The target is coatomer subunit zeta: MDGFMMDIIKGMCIMDNDGNRILAKYYDKNILSTLKEQKAFEKNLFNKTHRSNTEIIMLDGLTCVYKSNVDLFFYVMGNAYENELILLSVLNCLYDSISLILKKNVEKRLVLENLEIIMLAFDEICDGGIILDADPSSVVKRVDLRNDDIPIAEQTVAQVLQSAREQLKWSILK

The starting binder is an antibody Fv: VH: QVQLQESGPGLVKPSETLSLTCTVSGFSISSSSWHWVRQAPGKGLEWLGVIFPLGTTNYNTPFTSRLTISVDTSKNQFSLKLSSVTAADTAVYYCARADEDGNVHWGQGTLVTVSS VL: EIVLTQSPDFQSVTPKEKVTITCRASQSVRDVLHWYQQKPDQSPKLLIKHTSELVSGIPSRFSGSGSGTDFTLTINSLEAEDAATYYCQQDHGQRWTFGQGTKLEIK

The predicted pose of the binder on its target:
């Protein structure tokens, strides 16, 4: 038994400028475990963060670190006593991995067009609340390996998005 | 009473580093976002960058290679370093605190002249 | 990068009249748009936050409106003390951008 918590991450999500979910993963069986709870939390989180001049908030017993750009908000949640710097390292990895995938053009349109690949990046960073990788270059390399039967360079953005959405749709419906 | 106060040399030679400190009184620096803004004589306001309590920074694009913003929580201060200055960097430099309610508190500003 | 464009750059107006200053954003900033007043040799002073929220201590003759990309600052009955330069500012995406400013003078 090690000396730290195995389930560090409670959730990760991306929202648009209206506070609507683009992509989310929640890892705890008892905290934010239903879609109804998740949507209510996301609405409250967005309302308290989209105008804020801070990078961290305590909400509903969770520590939430976040960053935004022009049209996207990125969030990582841990329990109230979690080390904020660990959460921030995961947040930075998530953002930087997406930046590498999108060739530094991080915006809503391109995230939606690459949603399936970005979902794979979520899964390479964190599984079941456990941080698997916090190095963006390593994350992107593994995402490319898992998506090797759909070569990105040879397809239109629309074709890639449709194929990856179909694969992820089956995994999300569990 | 002044709650934010800029300090540093008023004259800096070209190619050297401009260094300013903002001393914060009346609140803890660990709970807000902290900005540097400048204004060249007769010109508009230009945002330089921000530092957040956890040490994350965000810099205006033209300054990313020359600008460093840092915080010293033990002294309740945050600082600006701008390297390789030219006459174009002559300006009044303001520090500012942005709180979670959207209020912004400004320092008085300090003129920095870049001249031989 | 979000660019804020103010109009007009300069306006000379008669006391007691209504003044309107506009700010247009190159992309939506929703309601995270603020207005500042700056007099010569002074720090900027926040007037309106979040499009329309009047800051405590600011006279009620100042108001703000708009959303998304188009915003307006209104001074309903201009006083001599309102002669200043006015800036819009956005804080969307945790980065600040300022408009170029509108200088307001009294005739």
């Amino acid at each position: 038994m090690d000396g730290f918590m195995m389930d560090i991450i409670k959730g990760m999500c991306i929202m648009d400028n209206d506070g609507n979910r683009i992509l989310a993963k929640y890892y705890d069986k008892n905290i934010l475990s239903t879609l109804k709870e998740q949507k209510a939390f996301e609405k409250n989180l967005f309302n308290k963060t989209h105008r804020s001049n801070t990078e961290i908030i305590m909400l509903d017993g969770l520590t939430c670190v976040y960053k935004s750009n022009v049209d996207l908000f990125f969030y990582v949640m841990g329990n109230a006593y979690e080390n904020e710097l660990i959460l921030l390292s995961v947040l930075n990895c998530l953002y930087d991995s997406i930046s590498l995938i999108l060739k530094k053009n991080v915006e809503k349109r391109l995230v939606l067009e690459n949603l399936e690949i970005i979902m794979l990046a979520f899964d390479e960073i964190c599984d079941g609340g456990i941080i698997l990788d916090a190095d963006p270059s390593s994350v992107v390399k593994r995402v490319d390996l898992r998506n090797d039967d759909i070569p990105i360079a040879e397809q239109t953005v629309a074709q890639v998005l449709q194929s990856a959405r179909e694969q992820l749709k089956w995994s999300i419906l569990k | 009473q002044v709650q934010l106060q800029e300090s540093g040399p008023g004259l800096v030679k070209p190619s050297e580093t401009l260094s300013l400190t903002c001393t914060v009184s009346g609140f803890s620096i660990s709970s807000s976002s902290w900005h540097w803004v400048r204004q060249a004589p007769g010109k508009g306001l230009e945002w330089l960058g921000v530092i957040f309590p956890l040490g994350t920074t965000n810099y205006n694009t033209p300054f990313t290679s020359r600008l460093t913003i840092s915080v010293d929580t033990s002294k309740n201060q945050f600082s600006l370093k701008l390297s390789s200055v030219t006459a174009a960097d002559t300006a009044v430099y303001y520090c500012a605190r942005a709180d979670e309610d959207g209020n912004v508190h400004w320092g008085q500003g300090t003129l920095v002249t870049v001249s031989s | 990068e979000i660019v804020l464009t103010q109009s007009p750059d300069f306006q000379s107006v008669t006391p007691k009249e209504k003044v309107t200053i506009t700010c247009r954003a190159s992309q939506s900033v929703r309601d995270v748009l603020h207005w500042y007043q700056q007099k010569p040799d002074q720090s900027p002073k926040l007037l309106i936050k979040h499009t329309s929220e009047l800051v405590s201590g600011i006279p009620s003759r100042f108001s703000g409106s708009g959303s998304g990309t188009d915003f307006t600052l209104t001074i309903n009955s201009l006083e001599a003390e309102d002669a200043a330069t006015y800036y819009c500012q956005q804080d969307h995406g945790q980065r600040w951008t300022f408009g170029q400013g509108t200088k307001l003078e009294i005739k």

The site centers on the target's loop from H50 to E55, together with N17 and D18, the stretch from Y66 to F73, and helix residues F46, E84, L85 and L88. Binder residues are marked VH or VL and numbered sequentially along each chain; unmarked residues belong to the target. Every structure and every change in binding described here is a prediction, and none has been measured. Each variant is built on and compared with the reference, the best design so far.

## Variant 1: VH 52

F to P at VH position 52 is computed to be neutral. The aromatic ring lies against T54 and E55, while proline reaches only E55. Neighboring VH P53 picks up T54, which may compensate. The starting design remains the reference.

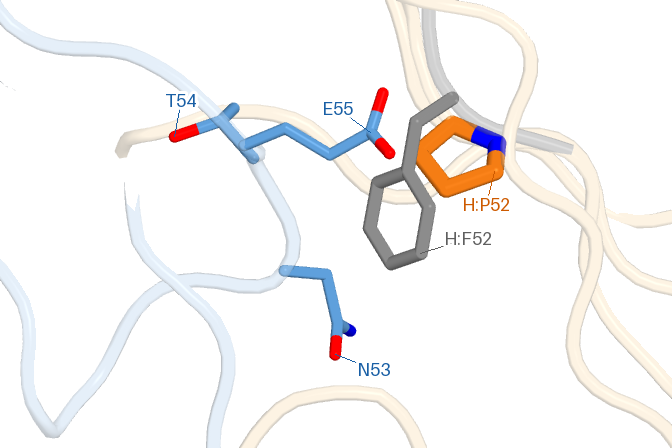
VH F52P near target N53, T54 and E55, with the old side chain gray, the new one orange and the target blue. Dashes in these pictures mark polar contacts in a single prediction; the text counts only contacts that most of the models share.

## Variant 2: VH 56

T to H at VH position 56 is computed to be strongly unfavorable. Threonine hydrogen-bonds to E55, and with histidine the complex cannot be modeled reliably. The ring probably cannot reproduce the geometry of the small hydroxyl group.

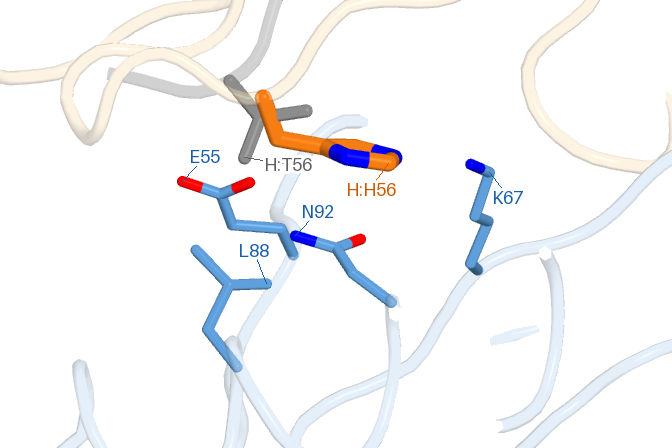
VH T56H with target E55, K67 and L88.

## Variant 3: VH 33

In CDR-H1, S to D at VH position 33 is computed to be highly unfavorable. Serine bonds to the backbone of N53; the variant has no dependable binding mode. Aspartate adds a charge and removes a hydrogen-bond donor, and either could be the problem.

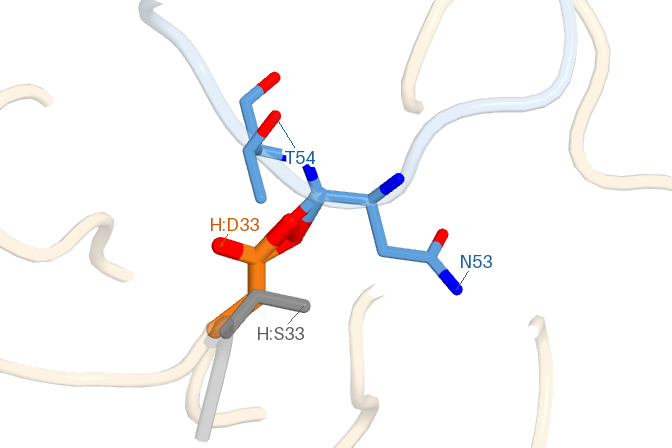
VH S33D beside target N53 and T54.

## Variant 4: VH 52, 54, 100 and VL 93

VH takes F to E at position 52, L to H at 54 and E to T at 100, and VL takes G to S at 93. The set is computed to be strongly unfavorable, and its placement is uncertain. In the reference, VH F52 and VH L54 both rest on E55, whereas the other two positions only graze the target. A new carboxylate beside E55 could be repelled, but no edit is isolated.

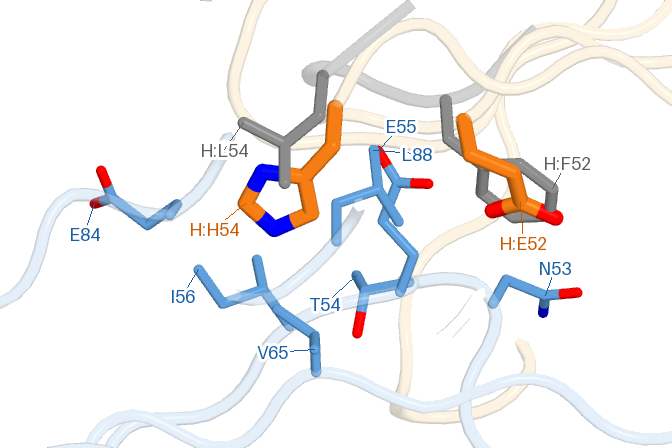
VH L54H and F52E, laid onto the reference pose, near target T54, E55 and E84.

## Variant 5: VL 93

Alone, G to S at VL position 93 is computed to be strongly favorable. Glycine only brushes S68 and N69, whereas serine sits against N69 and hydrogen-bonds to the backbone of N69 and V70, plausibly anchoring CDR-L3. Elsewhere, VH L54 reaches L88 and VL H92 leaves F73. This becomes the reference, and it suggests that the trouble in variant 4 involves the VH edits.

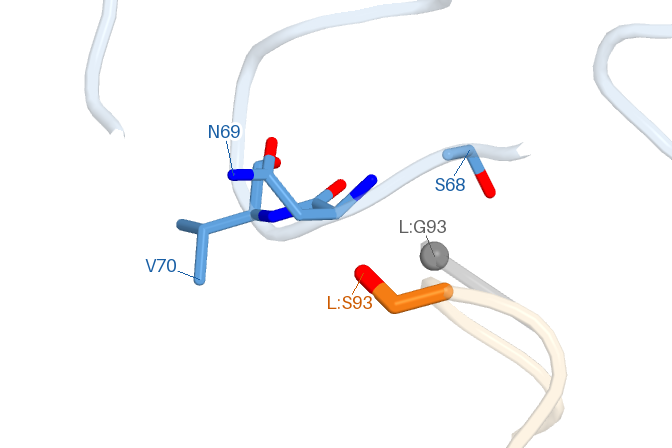
VL G93S with target S68, N69 and V70.

## Variant 6: VH 54 and VL 27, 31, 50

L to Y at VH position 54 joins three VL edits: Q to M at 27, D to Q at 31 and H to Q at 50. The result is computed to be very unfavorable, with no trustworthy structure. In the reference, VL Q27 skims V70, VL D31 forms a salt bridge with R51, and VL H50 leans on that arginine. Losing the charge pair may matter, as may forcing tyrosine into leucine's place among I56, E84 and L88.

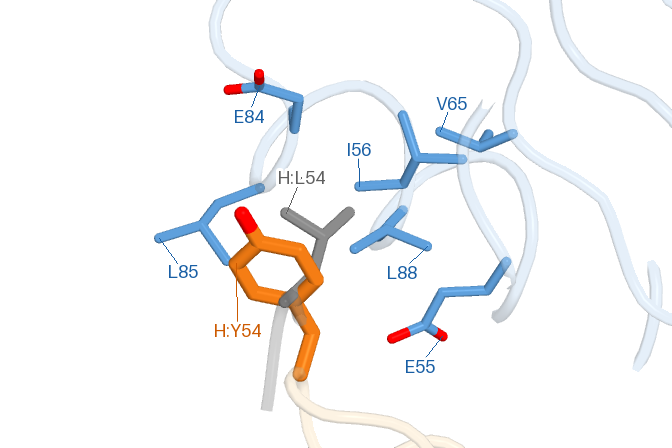
VH L54Y among target E55, I56, E84 and L88.

## Variant 7: VH 98 and VL 31, 53, 91

Here A to L at VH position 98 accompanies D to Q at VL 31, E to Q at VL 53 and D to N at VL 91. Together they are computed to be strongly unfavorable, and no clear binding mode emerges. The edits neutralize both salt-bridge partners of R51, alter a hydrogen-bond partner of N53 and enlarge the alanine lying against N53. Lost charge and crowding are both plausible causes.

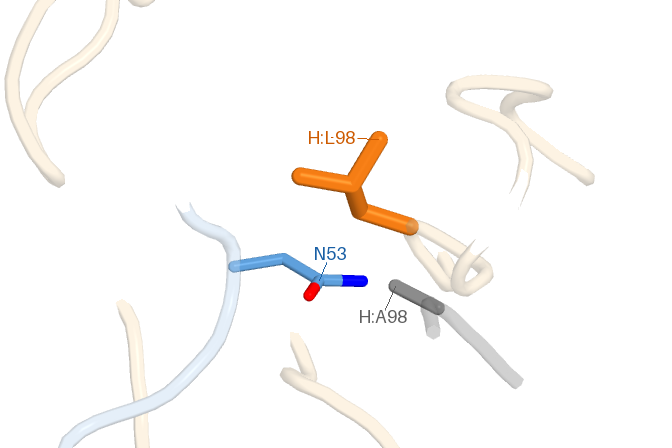
VH A98L next to target N53.

## Variant 8: VH 56, 102 and VL 93

The combination of T to S at VH position 56, G to N at VH 102 and S to G at VL 93 is computed to be unfavorable. VH S56 keeps the bond to E55, and VH N102 adds bonds to N53 and the R51 backbone. VL G93 trades serine's hold on N69 and V70 for main-chain bonds to H50 and S68. Given variant 5, that reversal is the likeliest cost.

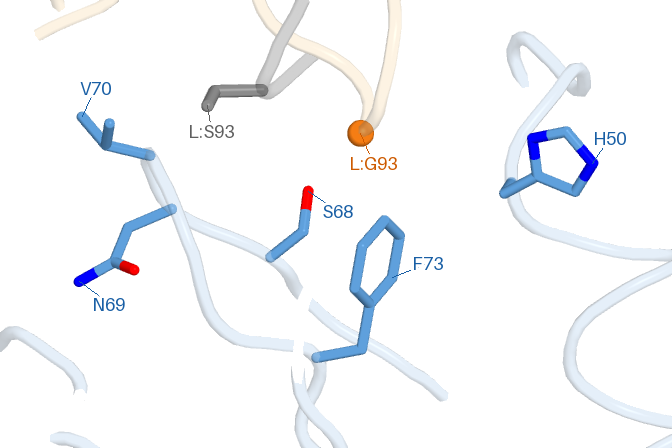
VL S93G with target H50, S68, N69 and V70.

## Variant 9: VL 91

By itself, D to N at VL position 91 is computed to make little difference. The amide keeps the hydrogen bond to N53 and adds bonds to the backbone of R51 and S52, while VL R30 exchanges its bonds to H50 for a salt bridge with D18. Gains and losses may cancel, and the edit is not kept.

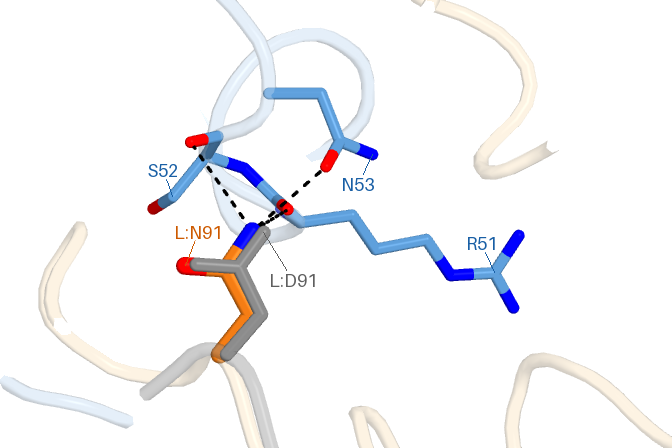
VL D91N beside target R51, S52 and N53.

## Variant 10: VL 94

Q to Y at VL position 94 is computed to be highly unfavorable. Glutamine hydrogen-bonds to the backbone of T54; with tyrosine, the Fv cannot be placed with confidence. A rigid ring may not fit where the slender amide reaches.

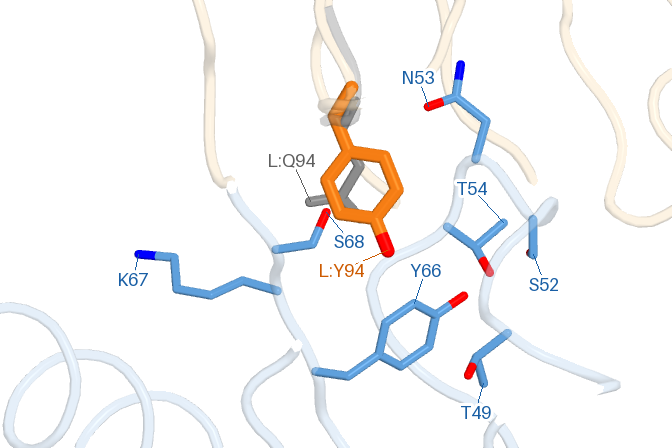
VL Q94Y among target T54, Y66, K67 and S68.

## Variant 11: VH 56 and VL 30, 91

T to S at VH position 56, R to H at VL 30 and D to N at VL 91 are jointly computed to be neutral. VH S56 loses the bond to E55, and VL N91 still bonds to N53. At VL 30, arginine touches N17 and bonds to H50, whereas histidine bonds to the N17 backbone and touches H50. The reference stands.

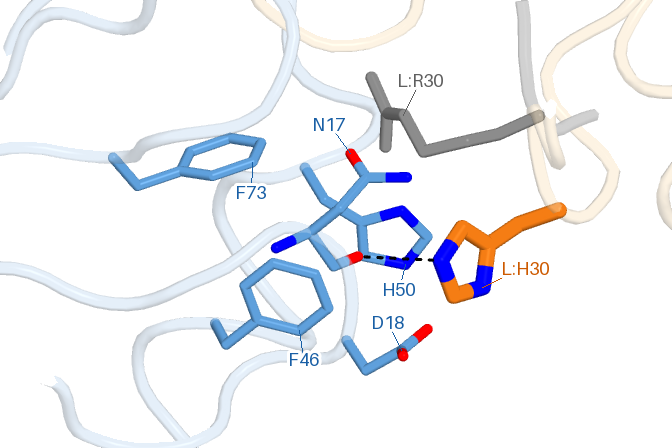
VL R30H near target N17, D18, F46 and H50.

## Variant 12: VL 94

Changing Q to L at VL position 94 is computed to be strongly unfavorable. No reliable complex results, and leucine's side chain cannot replace the bond to the T54 backbone. Taken with tyrosine, this suggests a need for glutamine's shape and polarity together.

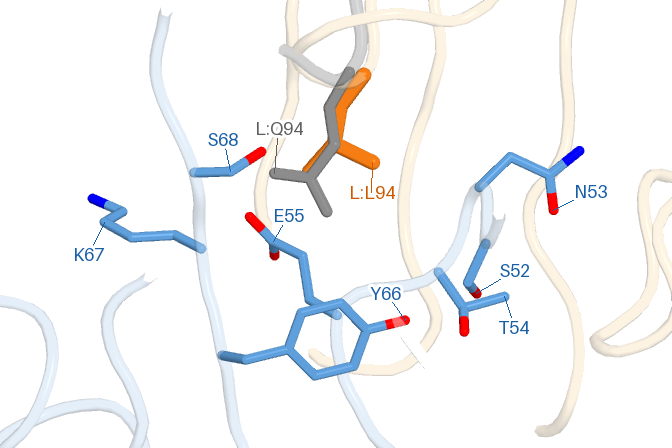
VL Q94L among target T54, Y66, K67 and S68.

## Variant 13: VH 53 and VL 30, 91, 93

P to K at VH position 53 comes with R to H at VL 30, D to H at VL 91 and S to N at VL 93. The set is computed to be favorable and becomes the reference.

Where proline only rested on E55, VH K53 bonds to it through the main chain. VL H30 lies against F46 and H50 and bonds to D18 and the N17 backbone. VL H91 retains the bond to N53, presses against it and also bonds to the R51 backbone. VL N93 gives up N69 and V70 for a main-chain bond to S68. The histidines may suit these loops by combining flat surfaces with polar atoms, though their share is not isolated.

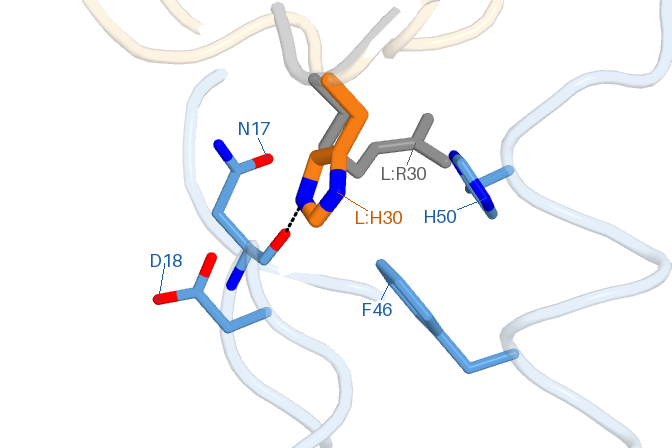
VL R30H, with the old binder laid onto the new pose, near target N17, D18, F46 and H50.

## Variant 14: VH 53

The reversal K to P at VH position 53 is computed to be unfavorable. The main-chain bond to E55 disappears, as do bonds from VL H91 and VL W96 to N53. Proline lacks a backbone NH and restricts the loop, so lysine's advantage probably lies in its backbone more than its charge.

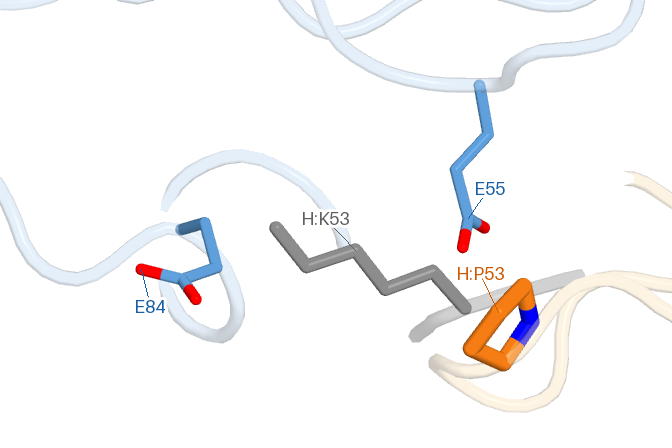
VH K53P with target E55 and E84.

## Variant 15: VH 54, 56 and VL 94

A variant with L to H at VH position 54, T to K at VH 56 and Q to Y at VL 94 is computed to be very unfavorable. Its binding mode is unresolved. It replaces the leucine lying against L85 and L88, the hydroxyl bonded to E55, and a glutamine that now bonds to the backbone of T54, Y66 and S68. Variant 10 suggests that the tyrosine alone could explain the loss.

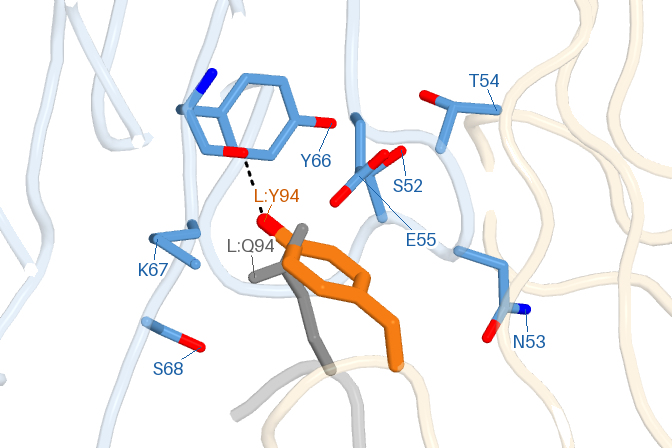
VL Q94Y near target T54, Y66 and S68.

## Variant 16: VH 56, 102 and VL 93

T to S at VH position 56, G to N at VH 102 and N to G at VL 93 are together computed to be favorable, giving a new reference. VH S56 holds E55 and also touches L88. VH N102 bonds to N53, where glycine had no steady contact. At VL 93, the main-chain bond moves from S68 to the H50 backbone. Elsewhere, VH T57 and VH N58 gain bonds to K67 and S68, while VL E53 loses its salt bridge.

Variant 8 introduces these same residues with the opposite result. Here glycine replaces asparagine instead of serine and the surrounding loops differ, so context appears to decide.

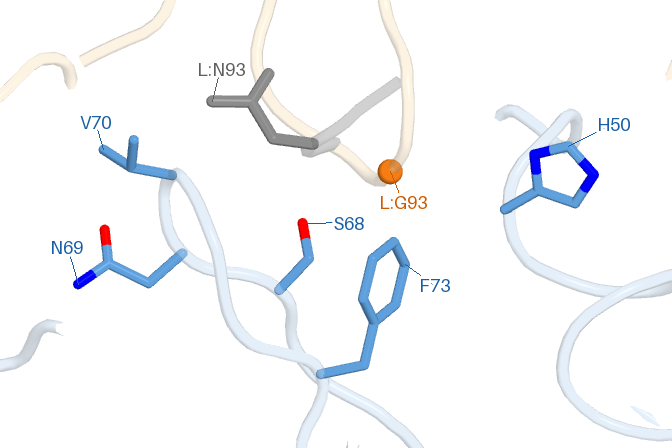
VL N93G with target H50, S68, N69 and V70.

## Variant 17: VH 34, 56 and VL 92, 93

VH receives W to L at position 34 and S to L at 56, and VL receives H to F at 92 and G to K at 93. The outcome is computed to be unfavorable. VH L56 and VL F92 still touch the target but lose hydrogen bonds, the former to E55 and the latter to N17 and H50. VL K93 leaves H50 and bonds to N17 and the backbone around V70. VH 34 has no steady target contact either way, though losing a normally buried tryptophan could unsettle the domain. The cost cannot be assigned to one edit.

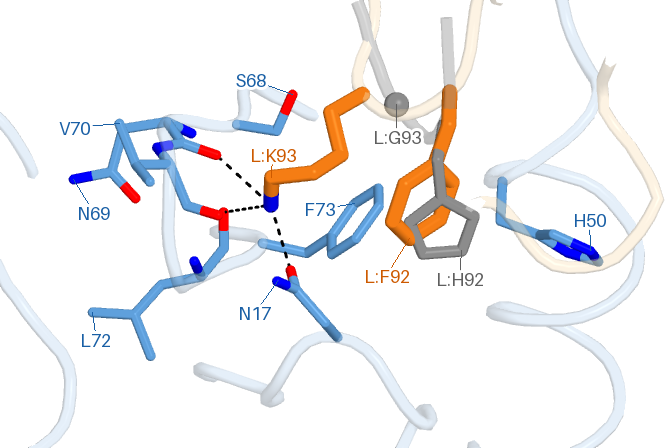
VL G93K and H92F among target N17, H50, V70 and F73.

## What the target asks of a binder

The best design overall is variant 16: VH: QVQLQESGPGLVKPSETLSLTCTVSGFSISSSSWHWVRQAPGKGLEWLGVIFKLGSTNYNTPFTSRLTISVDTSKNQFSLKLSSVTAADTAVYYCARADEDNNVHWGQGTLVTVSS VL: EIVLTQSPDFQSVTPKEKVTITCRASQSVHDVLHWYQQKPDQSPKLLIKHTSELVSGIPSRFSGSGSGTDFTLTINSLEAEDAATYYCQQHHGQRWTFGQGTKLEIK

Relative to the start, it is computed to be strongly favorable. It carries VH K53, VH S56, VH N102, VL H30 and VL H91, with VL 93 back at glycine.

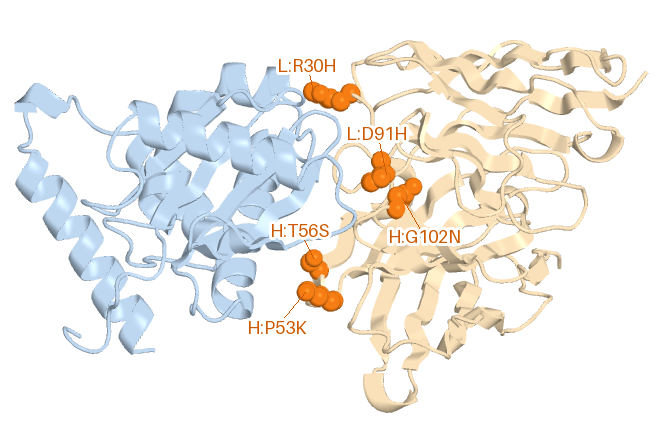
The final complex, with the target pale blue, the binder pale orange and side chains that differ from the start as orange spheres.

Around E55, the predictions favor a CDR-H2 that can bond through its backbone, with lysine over proline at VH 53 and a small hydroxyl residue at VH 56. Leucine at VH 54 covers the adjacent helix, although its replacements are tested only in combination.

Around R51 and N53, the favored design offers an acid at VL 31, hydrogen-bonding side chains at VL 91 and VH 102, and small residues at VH 33 and VH 98. Histidines at VL 30 and VL 92 cover F46 and H50 while bonding to N17. Much of this also rests on grouped edits.

The case for glutamine at VL 94, which reaches the target's backbone, is more direct. VL 93 depends on its surroundings: serine is favored in the starting loops, while glycine serves in the final ones. The predictions argue most clearly against aspartate at VH 33, histidine at VH 56 and tyrosine or leucine at VL 94, and more tentatively against neutralizing the acids beside R51.